# Editing a minibinder against a DUF6973 protein

The target is a DUF6973 domain-containing protein from Cloacibacterium sp., and the sequence here may cover just one domain.

Target sequence: MKKLFTIIRIIFLNLKRLSFISLFKLFYAVFSHPLFSVQTLWATAKTYAISEKLFPVTHSTDGEGNAFRHALWNCLIMMYCCKISSPNKSLIWTEKITNLHEELFPNEELQTKMDLHNNEIGRQYFMKLLPGIHRQFFETSFFVDKLLELTKNIKTLENLNQNLGFELVKLEEKRETLG

The starting binder is a 72-residue helical miniprotein: SELARQREIYQGYLRSLRARWERLQGASAGARERFRRRFELKLAWAREKWADNPEILALVEREFGELRAEMQ

Here is the predicted structure of the unmutated complex.
Amino acid sequence: MKKLFTIIRIIFLNLKRLSFISLFKLFYAVFSHPLFSVQTLWATAKTYAISEKLFPVTHSTDGEGNAFRHALWNCLIMMYCCKISSPNKSLIWTEKITNLHEELFPNEELQTKMDLHNNEIGRQYFMKLLPGIHRQFFETSFFVDKLLELTKNIKTLENLNQNLGFELVKLEEKRETLG
Amino acid sequence: SELARQREIYQGYLRSLRARWERLQGASAGARERFRRRFELKLAWAREKWADNPEILALVEREFGELRAEMQ
């Protein structure tokens, strides 16, 4: 109850910040896929809770906790949506809704590249498991364990032309002395 | 190789299932039995999936069999 009320309040505060065109895009996506939207809401809440617990400092920065959060977010959207739909439909939706999030809350170009890449890593990892693991047999802890492993080997994204593999990326933290 | 990839996947998956089983030691007999039934469904699906691949099927039988024996 308390967590659900907090989530609803956060959603309302962010909705007040959106332009009319952005609100239209959001409502169109939600009304076109109401069940996927509910699953995405649960995935988002769970991702936030786990990321805050494991990375209380960096989950809301450009650091390793942020990278973990974006990848986990995509894994959990896939997991919940795959319980009610096919992997391909779930993948299309997950990419669509997470790309929409980046559009609605724009960042600097390098931050956007980082976030889109880490989102894609989460989706890629989920899809790699499907030949051997049935789409309804996943558990949150399985993704957390793997993503913590990837986080240990996190790479720094330094420029827009950098080639990236199957790895999470972060940005260098701005130094206070550099101003 | 495909076998090496599936070995890594199944070893990680069964490690997660084993951890879940260990947490259920204090749970009700019903919760433990539900886990066993769901475990058998997972094994049955993996057997069907890899029925035409003897190497991966052997991997599945070994990894699932180790945990299955612990649950009996």

The site runs from K128 to E149 of the target, across helices and loops. It includes greasy side chains (L129, I133, F137, F142), a P131–G132 stretch, and charged residues (E139, D145, K146, E149). The binder faces it with helices 1 and 2.

All structures and binding outcomes here come from computation, not experiment. Each variant is compared with its parent, the best design up to that point. Edits are always to the binder.

## I9->L, Y10->G and L41->F

What do I9->L, Y10->G and L41->F do to target engagement? They are predicted to weaken it, so the parent stays.

In the parent's helix 1, I9 rests against the target's L129 and I133, while Y10 lies on G132 and hydrogen-bonds to its backbone. L41, on helix 2, only grazes F137. The variant cannot be placed reliably. Glycine removes the tyrosine ring and tends to loosen helices, but any of the edits could be responsible.

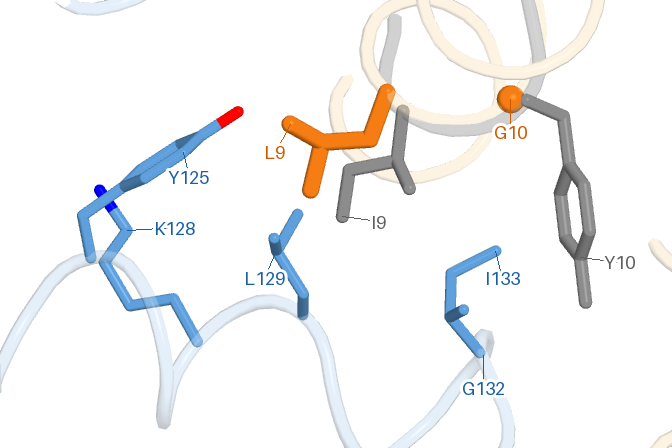
I9->L and Y10->G overlaid on the parent's pose near target L129, G132 and I133, with old side chains gray, new ones orange and target residues blue. Dashes in these pictures mark polar contacts in a single prediction; a bond that most other predictions lack is treated as absent in the text.

## K42->Q

Is binding preserved, improved or reduced after K42->Q? The prediction is greatly improved, and this variant becomes the parent.

On helix 2, K42 simply leans on the target's F137. Glutamine keeps that contact, adds I133, and hydrogen-bonds to the backbone of G132 and H134. Its neutral amide, which can both donate and accept hydrogen bonds, seems well suited to this loop. The binder's R38 and L41 also settle onto F137, though I9, W45 and W50 lose some packing.

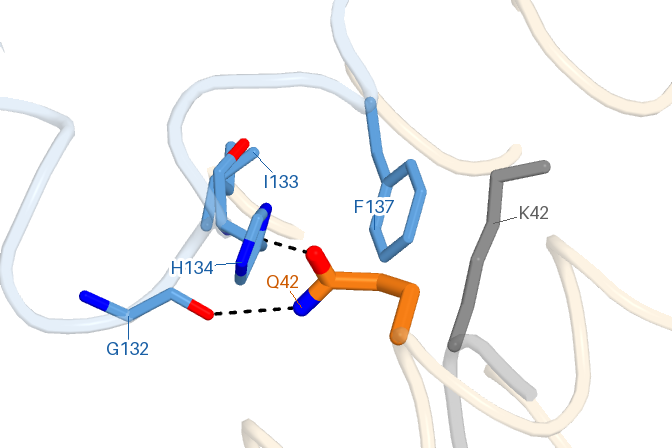
K42->Q beside target G132, I133, H134 and F137.

## S16->G and Q42->N

Is the variant with S16->G and Q42->N an upgrade or a downgrade? A large predicted downgrade, and it is dropped.

No dependable pose emerges. Asparagine is a carbon shorter than glutamine and may not reach the target's backbone. Glycine, meanwhile, removes the helix 1 serine's contact with the target's F142. The two effects can't be separated.

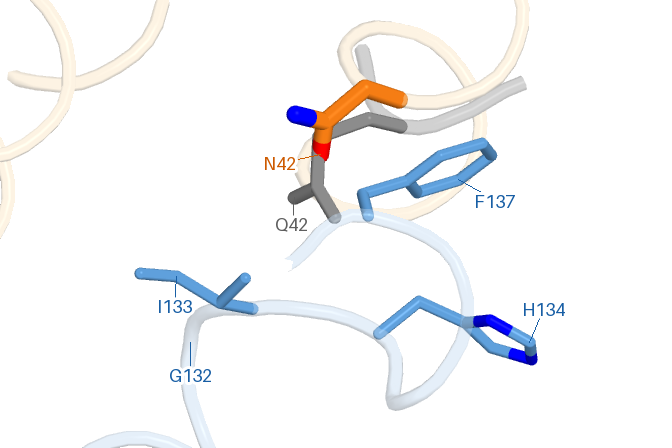
Q42->N near target G132, H134 and F137.

## G12->L

Would you agree that G12->L makes a better binder? The prediction disagrees: it binds much worse, so G12 stays.

This helix 1 glycine sits at the fringe of the target's F142, and leucine merely brushes Y125. The binder's E8 loses its salt bridge to K146, despite some added packing by I9 and W45. The extra bulk may shift the helix while finding little to grip.

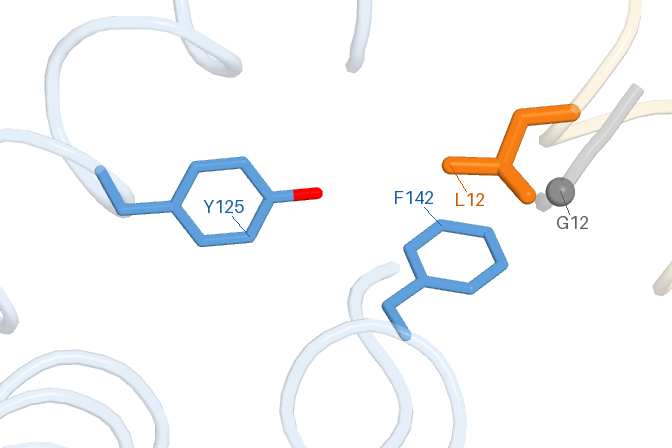
G12->L with target Y125 and F142.

## L17->K

Is L17->K likely to hurt the interaction? Yes, it is predicted to, and the parent is kept.

L17, on helix 1, hardly reaches the target's E139, whereas lysine forms a salt bridge with it. The contacts don't explain the loss, though exposed charge pairs often gain little over contact with water.

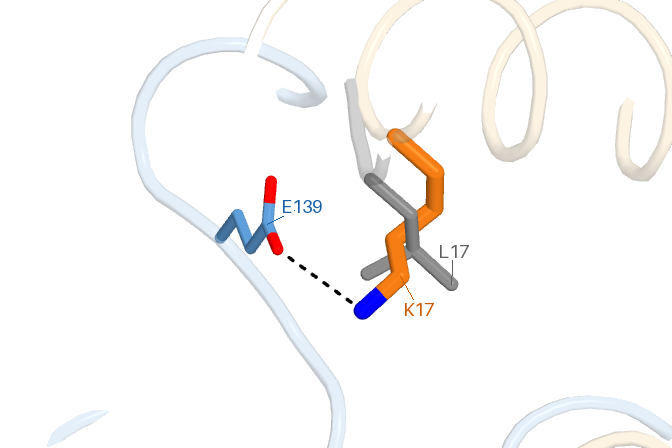
L17->K next to target E139.

## Y13->I and W45->E

How should Y13->I and W45->E affect engagement? It is predicted to be much weaker, so neither is kept.

Y13, on helix 1, nestles among the target's I133, F137 and F142 and hydrogen-bonds to the F137 backbone. W45, on helix 2, rests on H134. With both rings gone and an acid added, the model finds no convincing pose, and neither edit can be singled out.

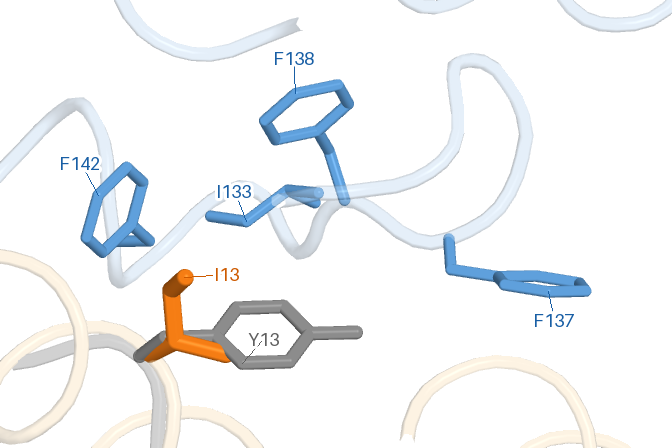
Y13->I overlaid on the parent's pose near target I133, F137 and F142.

## E8->D, L41->Q and Q42->K

Do E8->D, L41->Q and Q42->K preserve, improve or reduce binding? They sharply reduce predicted binding and are discarded.

The shorter aspartate on helix 1 loses the salt bridge to the target's K146, and Q41 nearly lets go of F137. K42 stays on F137 and pairs with E139, but gives up the backbone hydrogen bonds. Undoing the helpful glutamine probably contributes.

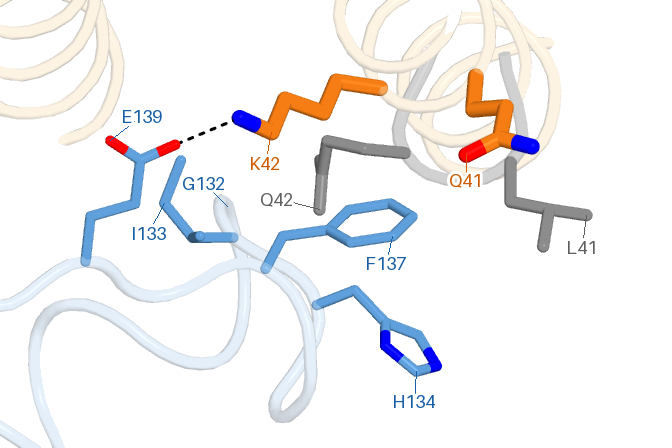
Q42->K and L41->Q near target G132, H134, F137 and E139.

## Y13->K, L41->Q and Q42->M

Do Y13->K, L41->Q and Q42->M add up to an upgrade or a downgrade? A steep predicted downgrade, leaving the parent in place.

The pose becomes uncertain. Lysine brings charge to the position facing the target's greasy I133 and F142, glutamine replaces a leucine on F137, and methionine cannot reproduce Q42's hydrogen bonds. Each is a plausible cost.

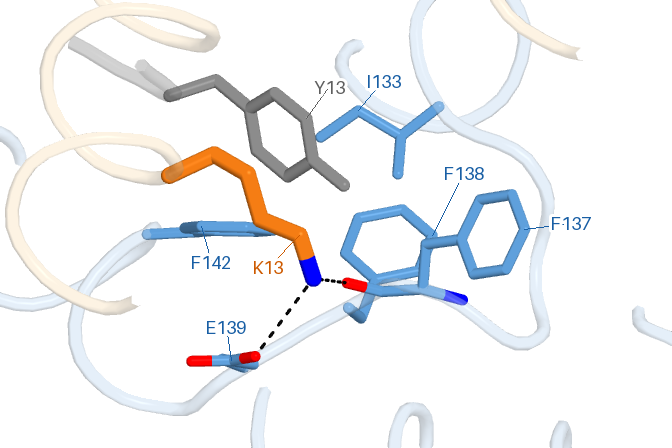
Y13->K among target I133, F137 and F142.

## Y13->V, R20->Q and Q42->L

Would you agree that Y13->V, R20->Q and Q42->L make a better binder? The prediction agrees, and all three carry forward.

V13 holds the target's I133 and F142 but releases F137, which L42 covers without glutamine's hydrogen bonds. On helix 1, Q20 trades a salt bridge with E139 for hydrogen bonds to E139 and S141. Elsewhere, the binder's R15 pairs with E149, I9 meets K128 and Y10 reaches I133. The smaller valine may let the helices reseat, but the gain belongs to the set.

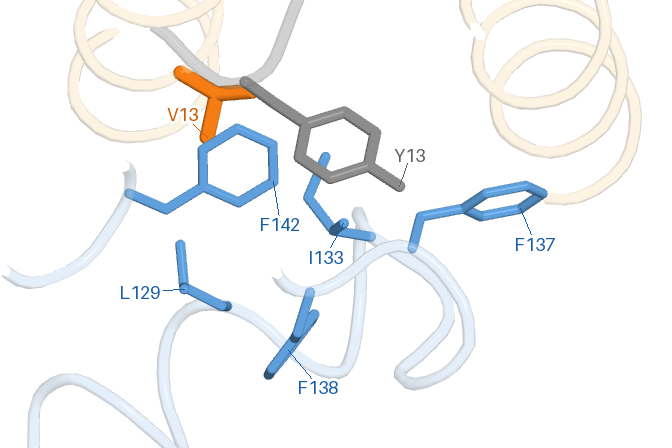
Y13->V near target I133, F137 and F142.

## Y10->W and Q20->E

Are Y10->W and Q20->E likely to hurt? Yes, badly, according to the prediction, and both are dropped.

The variant has no trustworthy pose. Tryptophan is larger and lacks the hydroxyl that Y10 offers the target's G132 backbone, while E20 would face the like charge of E139. Either could be enough.

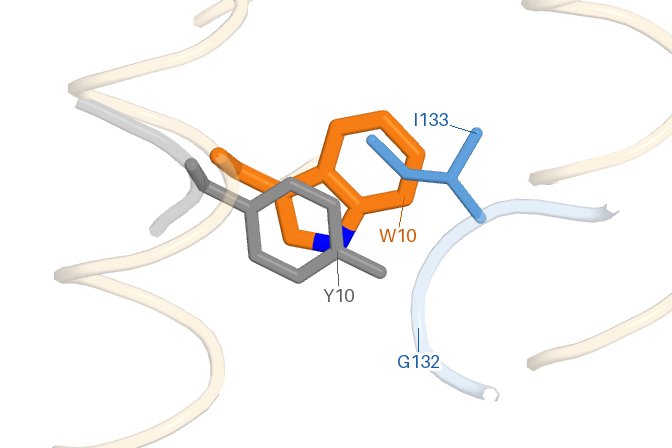
Y10->W beside target G132 and I133.

## R15->E and K49->L

What follows for engagement from R15->E and K49->L? It is predicted to weaken greatly, so the parent stands.

Reversing the charge at 15 on helix 1 breaks the salt bridge to the target's E149, and the binder's S16 loses its hydrogen bond to D145. On helix 2, leucine rests on P131 just as lysine does. That points toward R15->E, though it isn't tested alone.

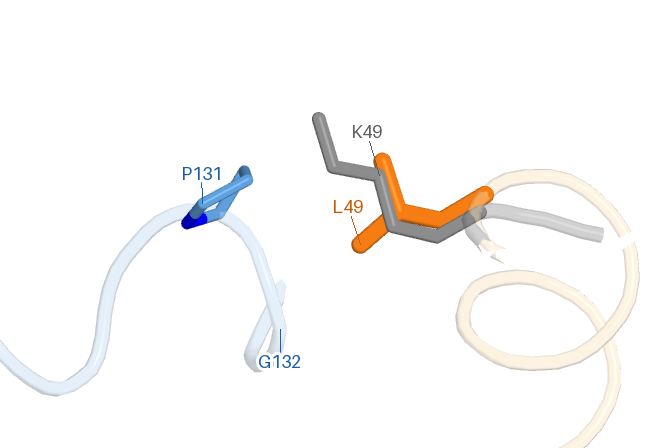
K49->L near target P131 and G132.

## L17->K in the V13 background

Is binding preserved, improved or reduced by L17->K in this parent? The prediction is strongly reduced, so leucine stays.

L17 now lies against the target's F142. Lysine keeps that contact and again pairs with E139, but the binder's R38 loses its hydrogen bond to the F137 backbone. In both backgrounds the new salt bridge fails to pay off, perhaps because leucine better supports the binder's own packing.

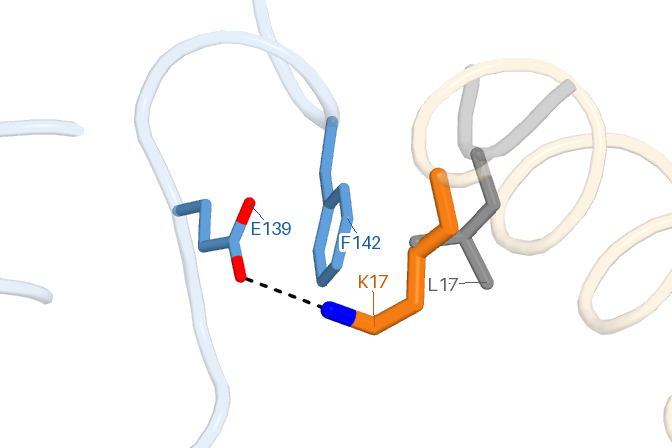
L17->K with target E139 and F142.

## S16->F

Is S16->F an upgrade or a downgrade? A major predicted downgrade, and serine is retained.

S16 tucks against the target's F142 and hydrogen-bonds to D145. Phenylalanine cannot make that bond and probably doesn't fit, since the variant finds no reliable pose.

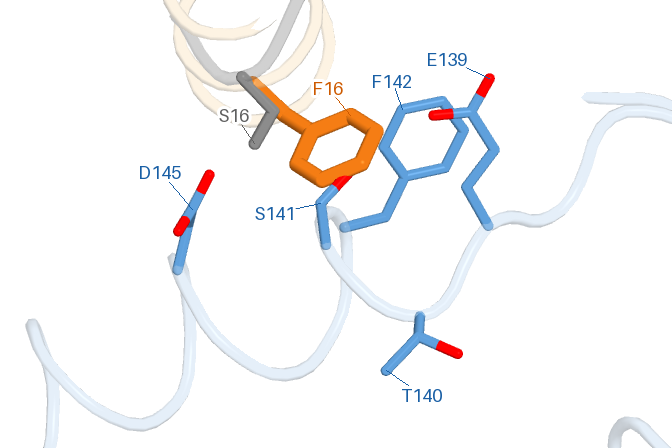
S16->F overlaid on the parent's pose near target S141, F142 and D145.

## R38->Q

Would you agree that R38->Q makes a better binder? The prediction disagrees: it binds far worse, so R38 stays.

From helix 2, arginine lies along the target's F137, hydrogen-bonds to its backbone and forms a salt bridge with E139. Glutamine only skims F137, and the binder's R15 also loses E149. Both length and positive charge seem to matter here.

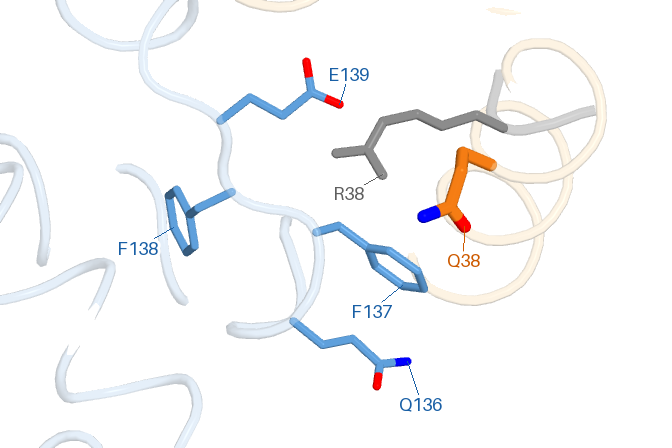
R38->Q near target F137 and E139.

## S16->R

Is S16->R likely to hurt the interaction? Yes, severely in the prediction, and it is set aside.

Arginine could in principle pair with the target's D145, serine's hydrogen-bond partner, yet no credible pose results. As with phenylalanine, lack of room beside F142 is the likely cause.

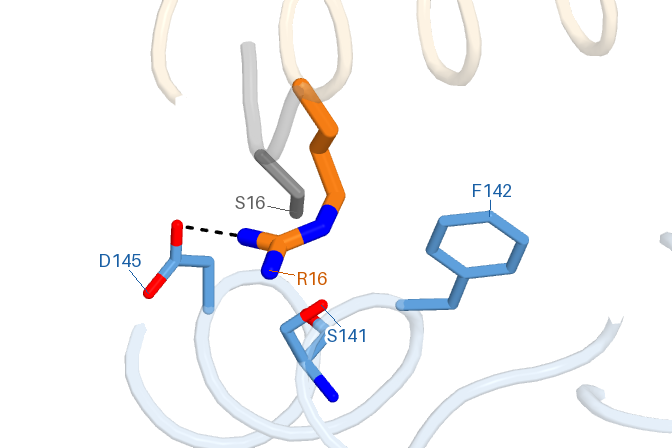
S16->R near target S141, F142 and D145.

## Q20->R and A46->L

What do Q20->R and A46->L mean for engagement? It is predicted to be stronger, and this variant becomes the parent.

R20 restores the salt bridge with the target's E139 in place of glutamine's hydrogen bonds. L46, on helix 2, only grazes G132, as alanine does, so any benefit from it may be indirect. The binder's S16 and K49 gain hydrogen bonds to the backbones of S141 and P131, respectively. Neither edit can take sole credit.

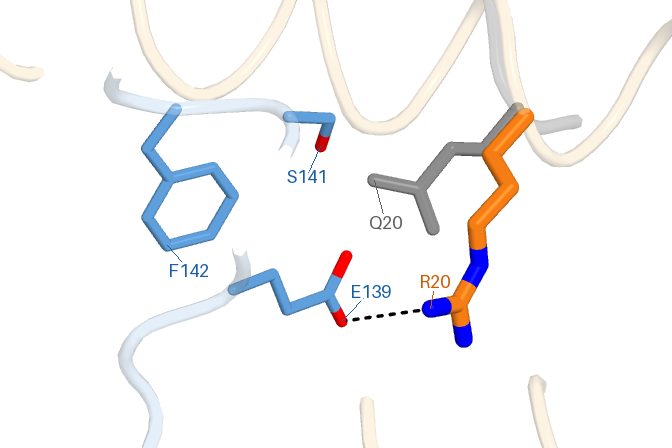
Q20->R near target E139 and S141.

## V13->Y

Does V13->Y preserve, improve or reduce binding? It greatly reduces predicted binding, so valine stays.

V13 sits against the target's I133 and F142, and with tyrosine the pose becomes unreliable. Earlier parents accommodate tyrosine, so the fit appears to depend on context. The binder's L42 and L46 may favor an arrangement with less room.

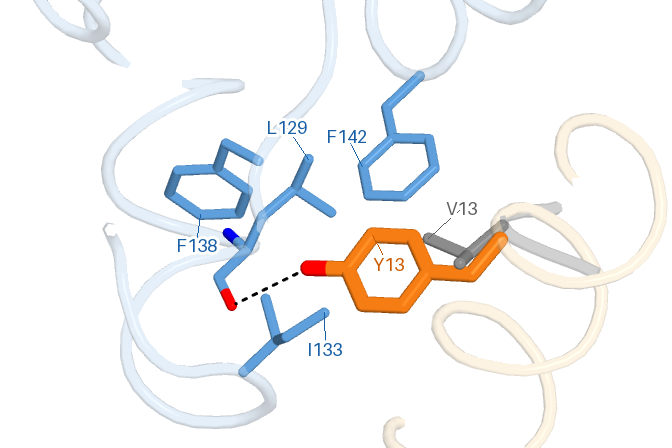
V13->Y near target I133 and F142.

## S16->F in the L46 background

Is S16->F an upgrade or a downgrade in this parent? A large predicted downgrade, and it is not kept.

Serine now fits against the target's S141 and F142, hydrogen-bonding to the S141 backbone and to D145. Phenylalanine again leaves no convincing pose, consistent with a tight, polar spot.

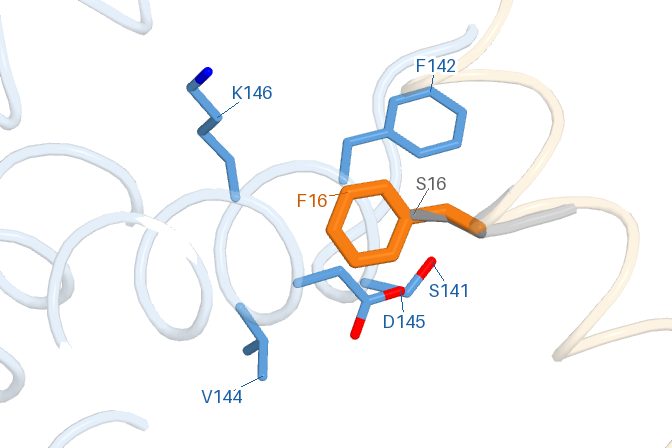
S16->F overlaid on the parent's pose near target S141, F142 and D145.

## What this target wants

The best design overall is the Q20->R and A46->L variant: SELARQREIYQGVLRSLRARWERLQGASAGARERFRRRFELLLAWLREKWADNPEILALVEREFGELRAEMQ

Its net changes from the start are Y13->V, K42->L and A46->L. It is predicted to bind far better than the starting design, with a confidently modelled interface.

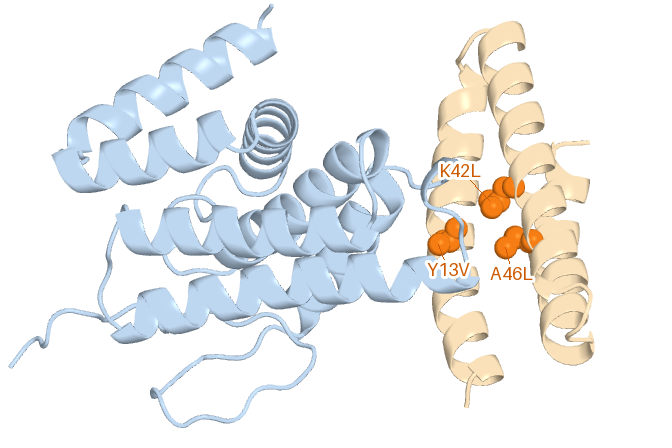
The final complex, with the target pale blue, the binder pale orange and side chains that differ from the start as orange spheres.

The predictions favor nonpolar cover for the target's I133, F137 and F142, supplied by the binder's V13, L17, L41, L42 and W45. Positions 13 and 42 are best chosen together: glutamine at 42 does well with tyrosine at 13, and leucine with valine.

Around that patch, they favor a small hydrogen-bonding serine at 16 and a long arginine at 38 that reaches both F137 and E139. The best design also sets Y10 and K49 against the target's P131–G132 backbone and matches charges: E8 with K146, R15 with E149 and R20 with E139. Evidence for these comes from combined edits.

The predictions argue against bulk at 12 or 16, lysine at 17, glutamine at 38, and tyrosine at 13 in the final background. Acids facing E139 or E149 also look unfavorable, and a new salt bridge alone is no assurance of better predicted binding.